# Editing a minibinder against a TonB-dependent receptor plug domain-containing protein

The target is a bacterial TonB-dependent receptor plug domain-containing protein.

Target sequence: MSDLRRLAIAGCLVAVACGPAPRTAEPTPSRRVLLEHEIRGAQVATAYQIVARLRPEWLRRRGRASVRDPTAGAVVVYLDGMRQGGVRALDAIVAETVREMEYLSGQEATTRFGTGHGGGVILVRLR

Starting binder: NILIEEIELFRERLNASARRLTRRLRRRYPRAGRRIIKRIDYATNELNYIAIQLKDEIEEEEQ

This is the structural model for those sequences.
Amino acid sequence: MSDLRRLAIAGCLVAVACGPAPRTAEPTPSRRVLLEHEIRGAQVATAYQIVARLRPEWLRRRGRASVRDPTAGAVVVYLDGMRQGGVRALDAIVAETVREMEYLSGQEATTRFGTGHGGGVILVRLR
Amino acid sequence: NILIEEIELFRERLNASARRLTRRLRRRYPRAGRRIIKRIDYATNELNYIAIQLKDEIEEEEQ
């Protein structure tokens, strides 16, 4: 009885599938900063359009939304160190005023800004 | 909606005026004007944010 049960359980545990579920990839280190010359070259009207054209991966939700916080896993925007809100805040920032933009991973953002930043942070620096 | 159109026109006029003023200040006074230009840009961005929030609230109420 117990030996047959062990063999049956072991047989059911064989399914070790590598990486079947898609993970939301973090931006690579080379794509985590937008410098002023790149921003000017995009020739768009708002910071949202800068990111959408040059770093669309910064706009993707990362991680799972929770029942308690539907914005969990969403990116938070900071303007010269001042919290602005979600990605819609990028539409308020005139592209010509932007000098530099940077993406922080959820882990880096949480270390720097605390809880509620697991989806990452977009830092915007004005000229 | 007339109010939403007025808000959009306000944003266009605001951004155009701020752009012209800050470009002239940056060109004419590249060091002395920088602090004031930054304050203008912060104020401009804040007004744009308020306008976006207001449009969103108006659209929600009309749903």

Every statement about binding derives from a predicted interface, with structures and outcomes alike computed rather than measured.

## Arg23→Pro

Assessed against the target, Arg23→Pro gives a large loss in predicted affinity. In the starting design, the first incumbent, Arg23 sits in helix 1 and forms a salt bridge with target Glu96. The candidate cannot be placed reliably on the target. Proline removes the charge and, lacking a backbone amide hydrogen, probably disrupts the helix.

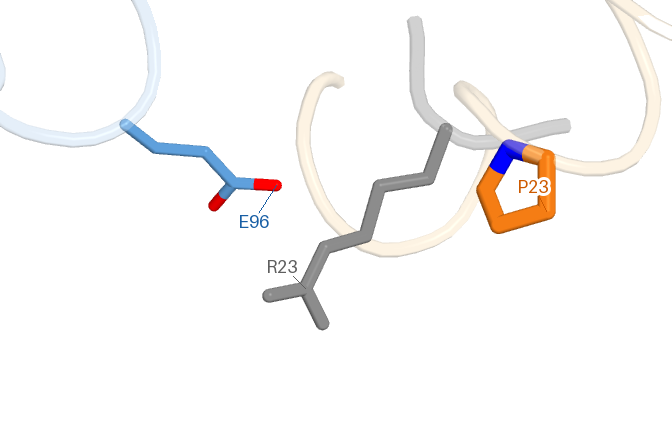
Arg23→Pro overlaid on the earlier pose near target Glu96, with the old side chain gray, the new one orange and the target's residues blue. The close-ups each come from a single predicted structure, whose polar contacts are dashed; the text goes by what most predictions agree on, which may be fewer bonds.

## Ile52→Val

The Ile52→Val candidate is predicted to bind about as strongly as the incumbent, and is not adopted. Binder Ile52, in helix 2, rests against target Asp91 and Ala92. The shorter valine reaches only Ala92, while binder Asn45 gains a hydrogen bond to target Thr97. A smaller branched hydrophobic residue seems adequate in this setting.

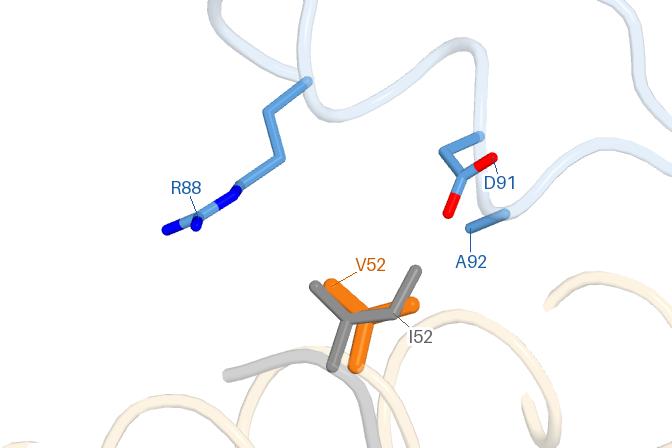
Ile52→Val with target Arg88, Asp91 and Ala92.

## Arg11→Gly and Ile52→His

Together, Arg11→Gly and Ile52→His appear highly detrimental to modelled binding. Binder Arg11, in helix 1, donates a hydrogen bond to the backbone of target Asp91, which binder Ile52 also touches. Glycine removes that donor, and histidine substitutes a polar ring for a hydrocarbon. No dependable complex emerges, and either edit could be responsible.

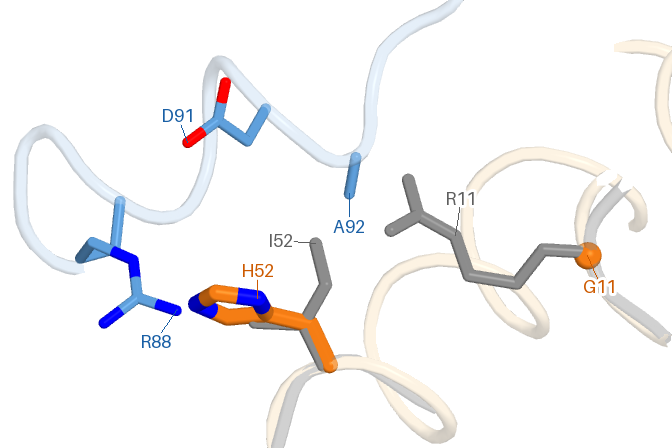
Arg11→Gly and Ile52→His overlaid on the earlier pose, with target Arg88, Asp91 and Ala92.

## Arg34→Glu

With the incumbent as the baseline, Arg34→Glu lowers predicted affinity. Binder Arg34, in helix 2, has no consistent partner on the target, and the candidate's placement is uncertain, so contacts do not explain the loss. Reversing the charge may disturb longer-range electrostatics.

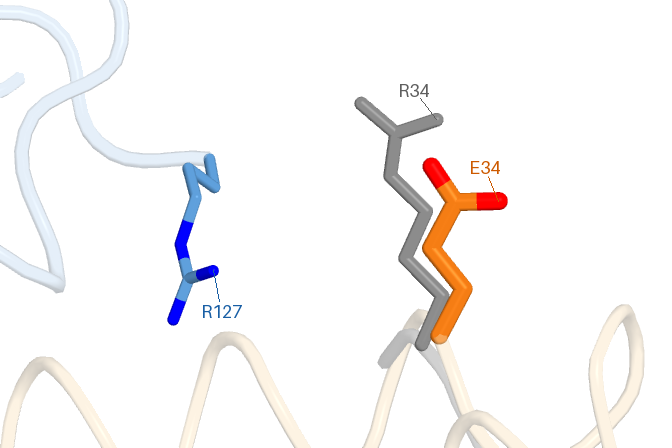
Arg34→Glu with target Arg127.

## Asn45→Ile

In the presence of Asn45→Ile, computed binding appears essentially unaffected. Binder Asn45, in helix 2, touches target Ile93 and hydrogen-bonds to the backbone of Val94. Isoleucine instead nestles among target Leu79, Ala92, Ile93 and Leu126. Broader nonpolar contact plausibly offsets the lost hydrogen bond, and the incumbent stays.

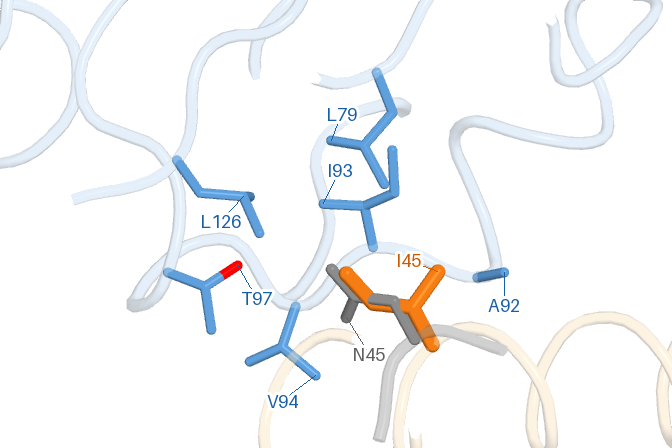
Asn45→Ile with target Leu79, Ala92, Ile93, Val94, Thr97 and Leu126.

## Arg19→His and Lys38→Arg

Following Arg19→His and Lys38→Arg, the complex shows severely impaired predicted binding. Binder Arg19, in helix 1, forms a salt bridge with target Glu96. Binder Lys38, in helix 2, forms another with target Asp80 and also touches Leu126, hydrogen-bonding to its backbone. The candidate has no trustworthy bound arrangement. Histidine is shorter than arginine and mostly neutral, while arginine keeps lysine's charge in a bulkier group. Either could upset a charge pair, but their effects cannot be separated.

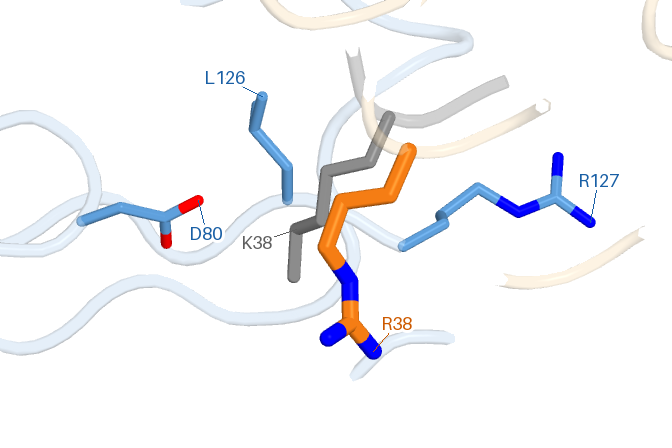
Lys38→Arg with target Asp80, Leu126 and Arg127.

## Arg23→Asn

Assessed against the target, Arg23→Asn gives no appreciable change in predicted affinity and is not retained. Asparagine gives up the salt bridge to target Glu96 without finding another partner, and binder Tyr42 loses contact with target Leu79. This bridge therefore seems dispensable, perhaps because binder Arg19 also engages Glu96. The earlier loss with proline more likely reflects damage to the helix.

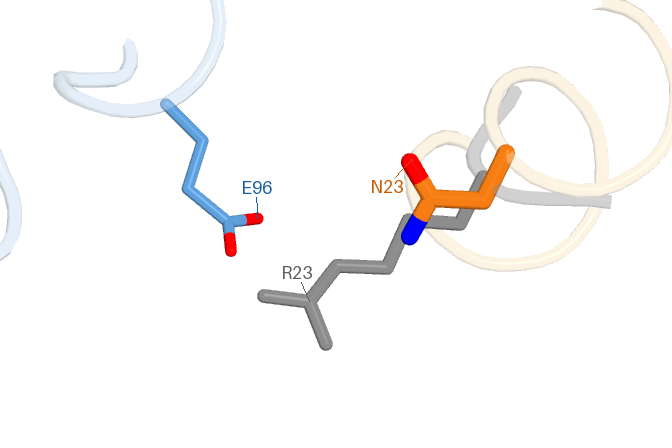
Arg23→Asn with target Glu96.

## Asn15→Asp

The Asn15→Asp candidate is expected to bind far less strongly than the incumbent. Binder Asn15, in helix 1, lies against target Val94, whereas the candidate finds no convincing placement. Aspartate has nearly the same shape, so the likely cost is a negative charge, partly stripped of water, beside a nonpolar residue.

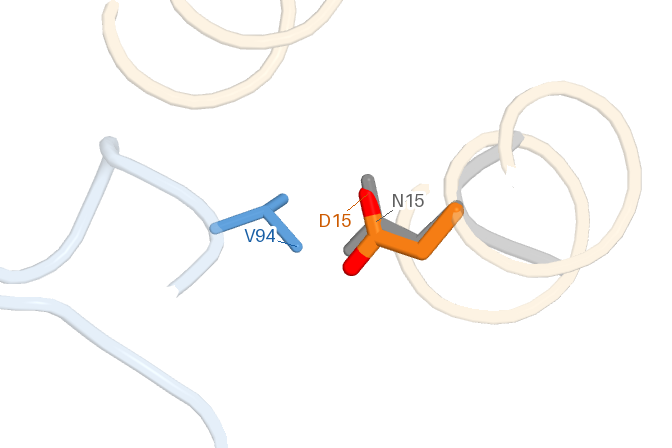
Asn15→Asp overlaid on the earlier pose, with target Val94.

## Tyr29→Phe

Tyr29→Phe appears beneficial to predicted binding, and this candidate replaces the starting design as the incumbent. Neither ring makes lasting contact with the target from this position in the binder's loop, so direct contacts leave the gain unexplained. Removing the hydroxyl might alter how the loop settles against the helices.

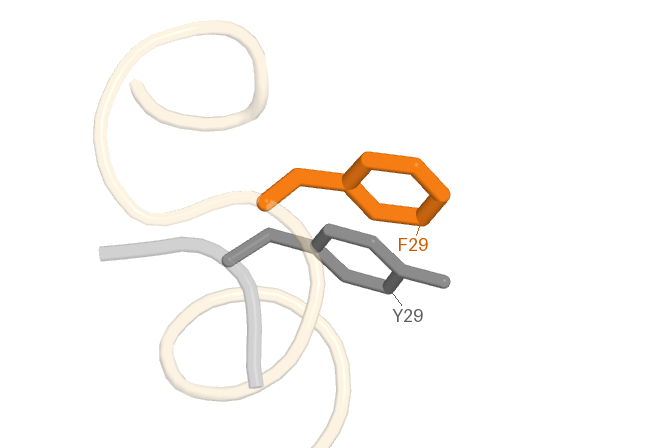
Tyr29→Phe, with no target residue close enough to draw.

## Asn1→His

Relative to the new incumbent, Asn1→His keeps predicted affinity near baseline and is not carried forward. Neither residue engages the target steadily from the binder's amino terminus, which fits the lack of effect.

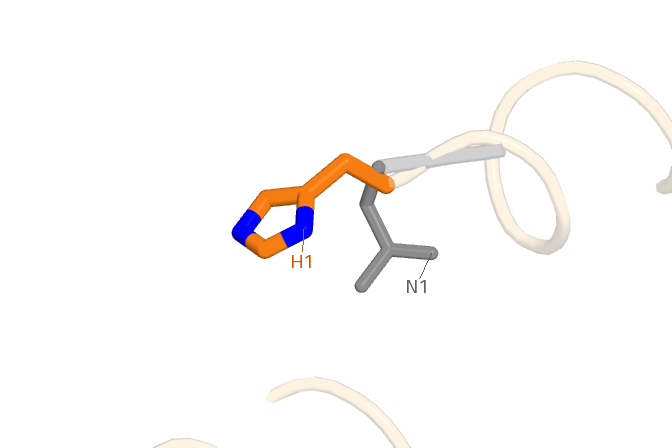
Asn1→His, with no target residue close enough to draw.

## Asn45→Ile and Lys55→Glu

In the presence of Asn45→Ile and Lys55→Glu, modelled binding appears greatly diminished. In this incumbent, binder Asn45 hydrogen-bonds to target Gln84, which isoleucine's side chain cannot do. Lys55, further along helix 2, has no regular target partner, and the candidate's contacts are unresolved. The charge reversal may contribute, but Asn45→Ile was tolerated alone only before Phe29 was introduced, so neither edit can be singled out.

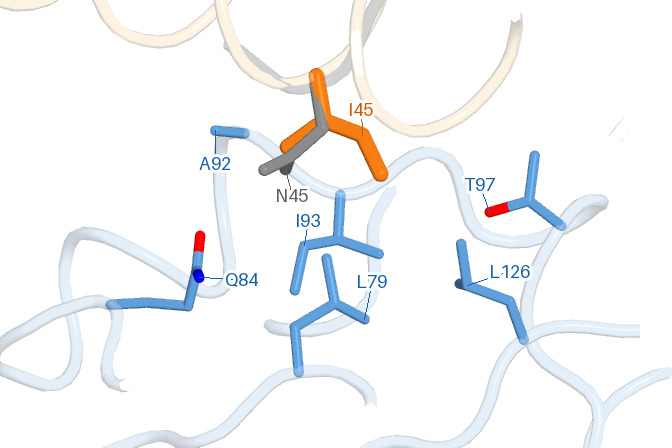
Asn45→Ile overlaid on the earlier pose, with target Leu79, Gln84, Ala92, Ile93, Thr97 and Leu126.

## Ile52→Tyr

Following Ile52→Tyr, the complex shows much weaker computed binding. The fit of binder Ile52 against target Asp91 and Ala92 gives way to an uncertain placement. Given the earlier tolerance of valine, this site probably suits a compact aliphatic group and lacks room for an aromatic ring.

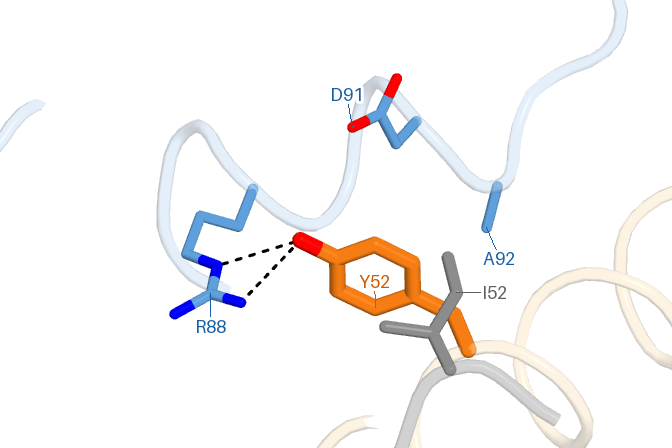
Ile52→Tyr with target Arg88, Asp91 and Ala92.

## Asn45→Ile and Ile52→Val

Assessed together, Asn45→Ile and Ile52→Val give a large loss in predicted affinity. They remove the amide that bonds to target Gln84 and shorten the side chain touching target Asp91 and Ala92, and no reliable complex results. Each was neutral alone in the starting design. Their costs may compound, or the Phe29 background may tolerate them less well.

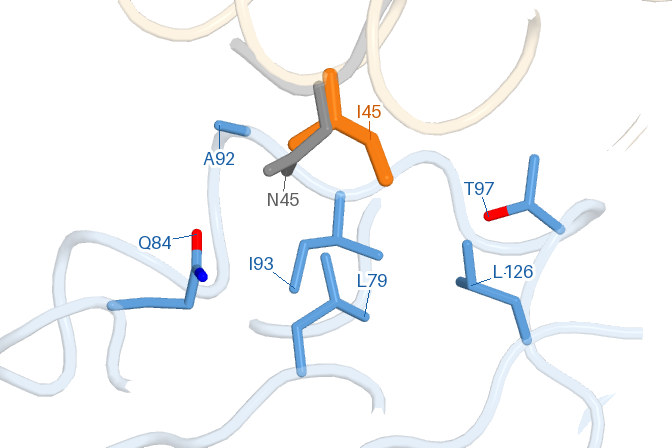
Asn45→Ile with target Leu79, Gln84, Ala92, Ile93, Thr97 and Leu126.

## Asp56→His

The Asp56→His candidate is predicted to bind far more weakly than the incumbent. Binder Asp56, late in helix 2, forms a salt bridge with target Arg88, while histidine holds no steady contact. Binder Asn15 and Tyr49 also lose touch with target Val94 and Ala89, respectively, although binder Asn45 gains a hydrogen bond to the Val94 backbone. The bridge may thus help to seat both helices.

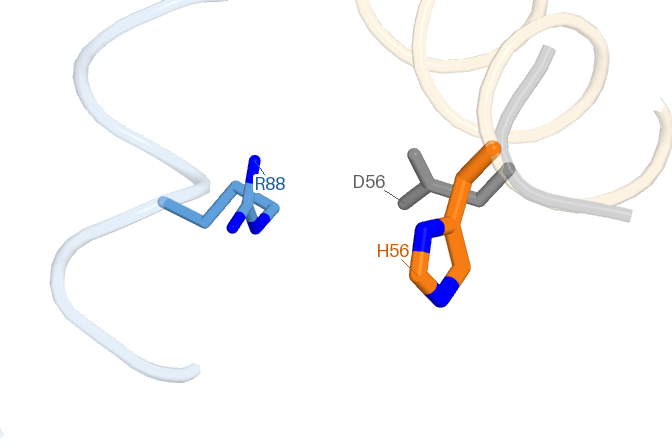
Asp56→His with target Arg88.

## Asp41→Arg and Glu46→Arg

Together, Asp41→Arg and Glu46→Arg appear highly beneficial to predicted binding, and both helix 2 edits join Phe29 in the incumbent. Binder Asp41 touches only target Thr97. The longer arginine keeps that contact, reaches target Leu126 and hydrogen-bonds to the backbone of Arg127. Binder Tyr49 also gains contact with target Arg88. Binder position 46 has no persistent target partner before or after. The new contacts suggest a role for Arg41, but the shift toward positive charge may also matter, and the gain belongs to the pair.

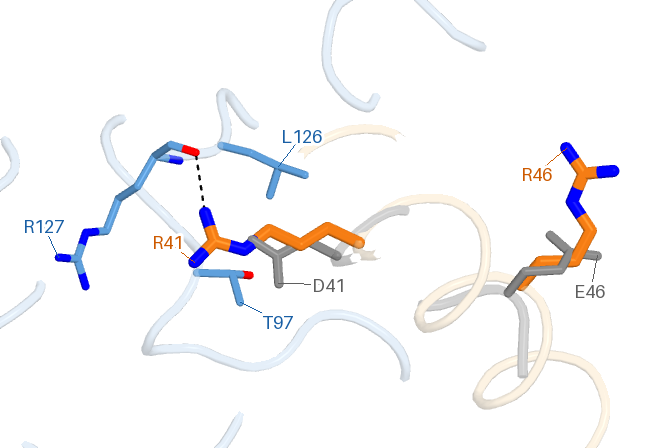
Asp41→Arg and Glu46→Arg with target Thr97, Leu126 and Arg127.

## Tyr42→Ala and Asn45→Val

With this incumbent as the baseline, Tyr42→Ala and Asn45→Val sharply lower predicted affinity. Binder Tyr42, in helix 2, hydrogen-bonds to target Asp80 and lies against Asp80, Met82 and Leu126, while binder Asn45 now touches target Leu79 and Ile93. The candidate cannot be positioned with confidence. Losing tyrosine's ring and hydroxyl is a plausible cause, though valine, which is less polar than asparagine and branches near the backbone, may contribute.

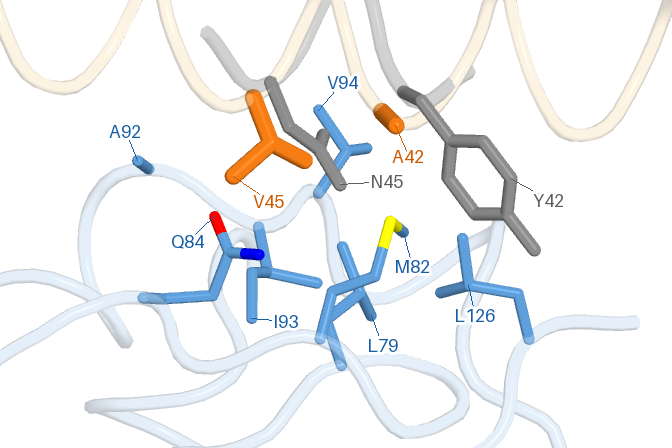
Tyr42→Ala and Asn45→Val with target Leu79, Met82, Gln84, Ala92, Ile93, Val94 and Leu126.

## The resulting design

The best design carries Tyr29→Phe, Asp41→Arg and Glu46→Arg. Its interface is modelled with confidence, and its predicted binding is far better than that of the starting design.

Final binder: NILIEEIELFRERLNASARRLTRRLRRRFPRAGRRIIKRIRYATNRLNYIAIQLKDEIEEEEQ

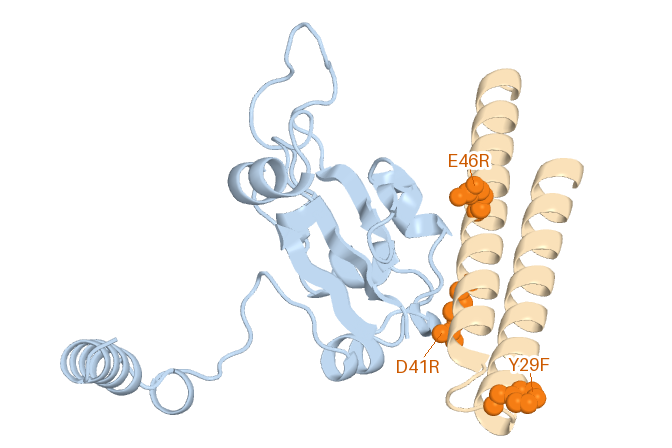
The final complex, with the target pale blue, the binder pale orange and the side chains that differ from the start as orange spheres.

## What the target wants from a binder

The predictions favor two helices covering the target's nonpolar Leu79, Ala92, Ile93, Val94 and Leu126, with complementary charges around them. Binder Asp56 pairs with target Arg88, binder Lys38 with Asp80, and binder Arg19 with Glu96. Of these, the acid at 56 has the clearest support, because it was edited alone. The second bridge to Glu96, from binder Arg23, appears optional.

On the binder, the favored side chains are a neutral amide at 15 and a compact aliphatic group at 52. Tyrosines at 42 and 49 supply broad contact, and arginines at 11 and 41 reach the target's backbone, though none of these was tested singly. Asparagine is the safest choice at 45. Phe29 and the Arg41–Arg46 combination improve predicted binding, even though positions 29 and 46 make no steady target contact.

The predictions argue against proline at 23, an acid at 15 or 34, a bulky ring at 52 and loss of the acid at 56. They also caution against assuming that edits tolerated separately will be tolerated together or in a changed background.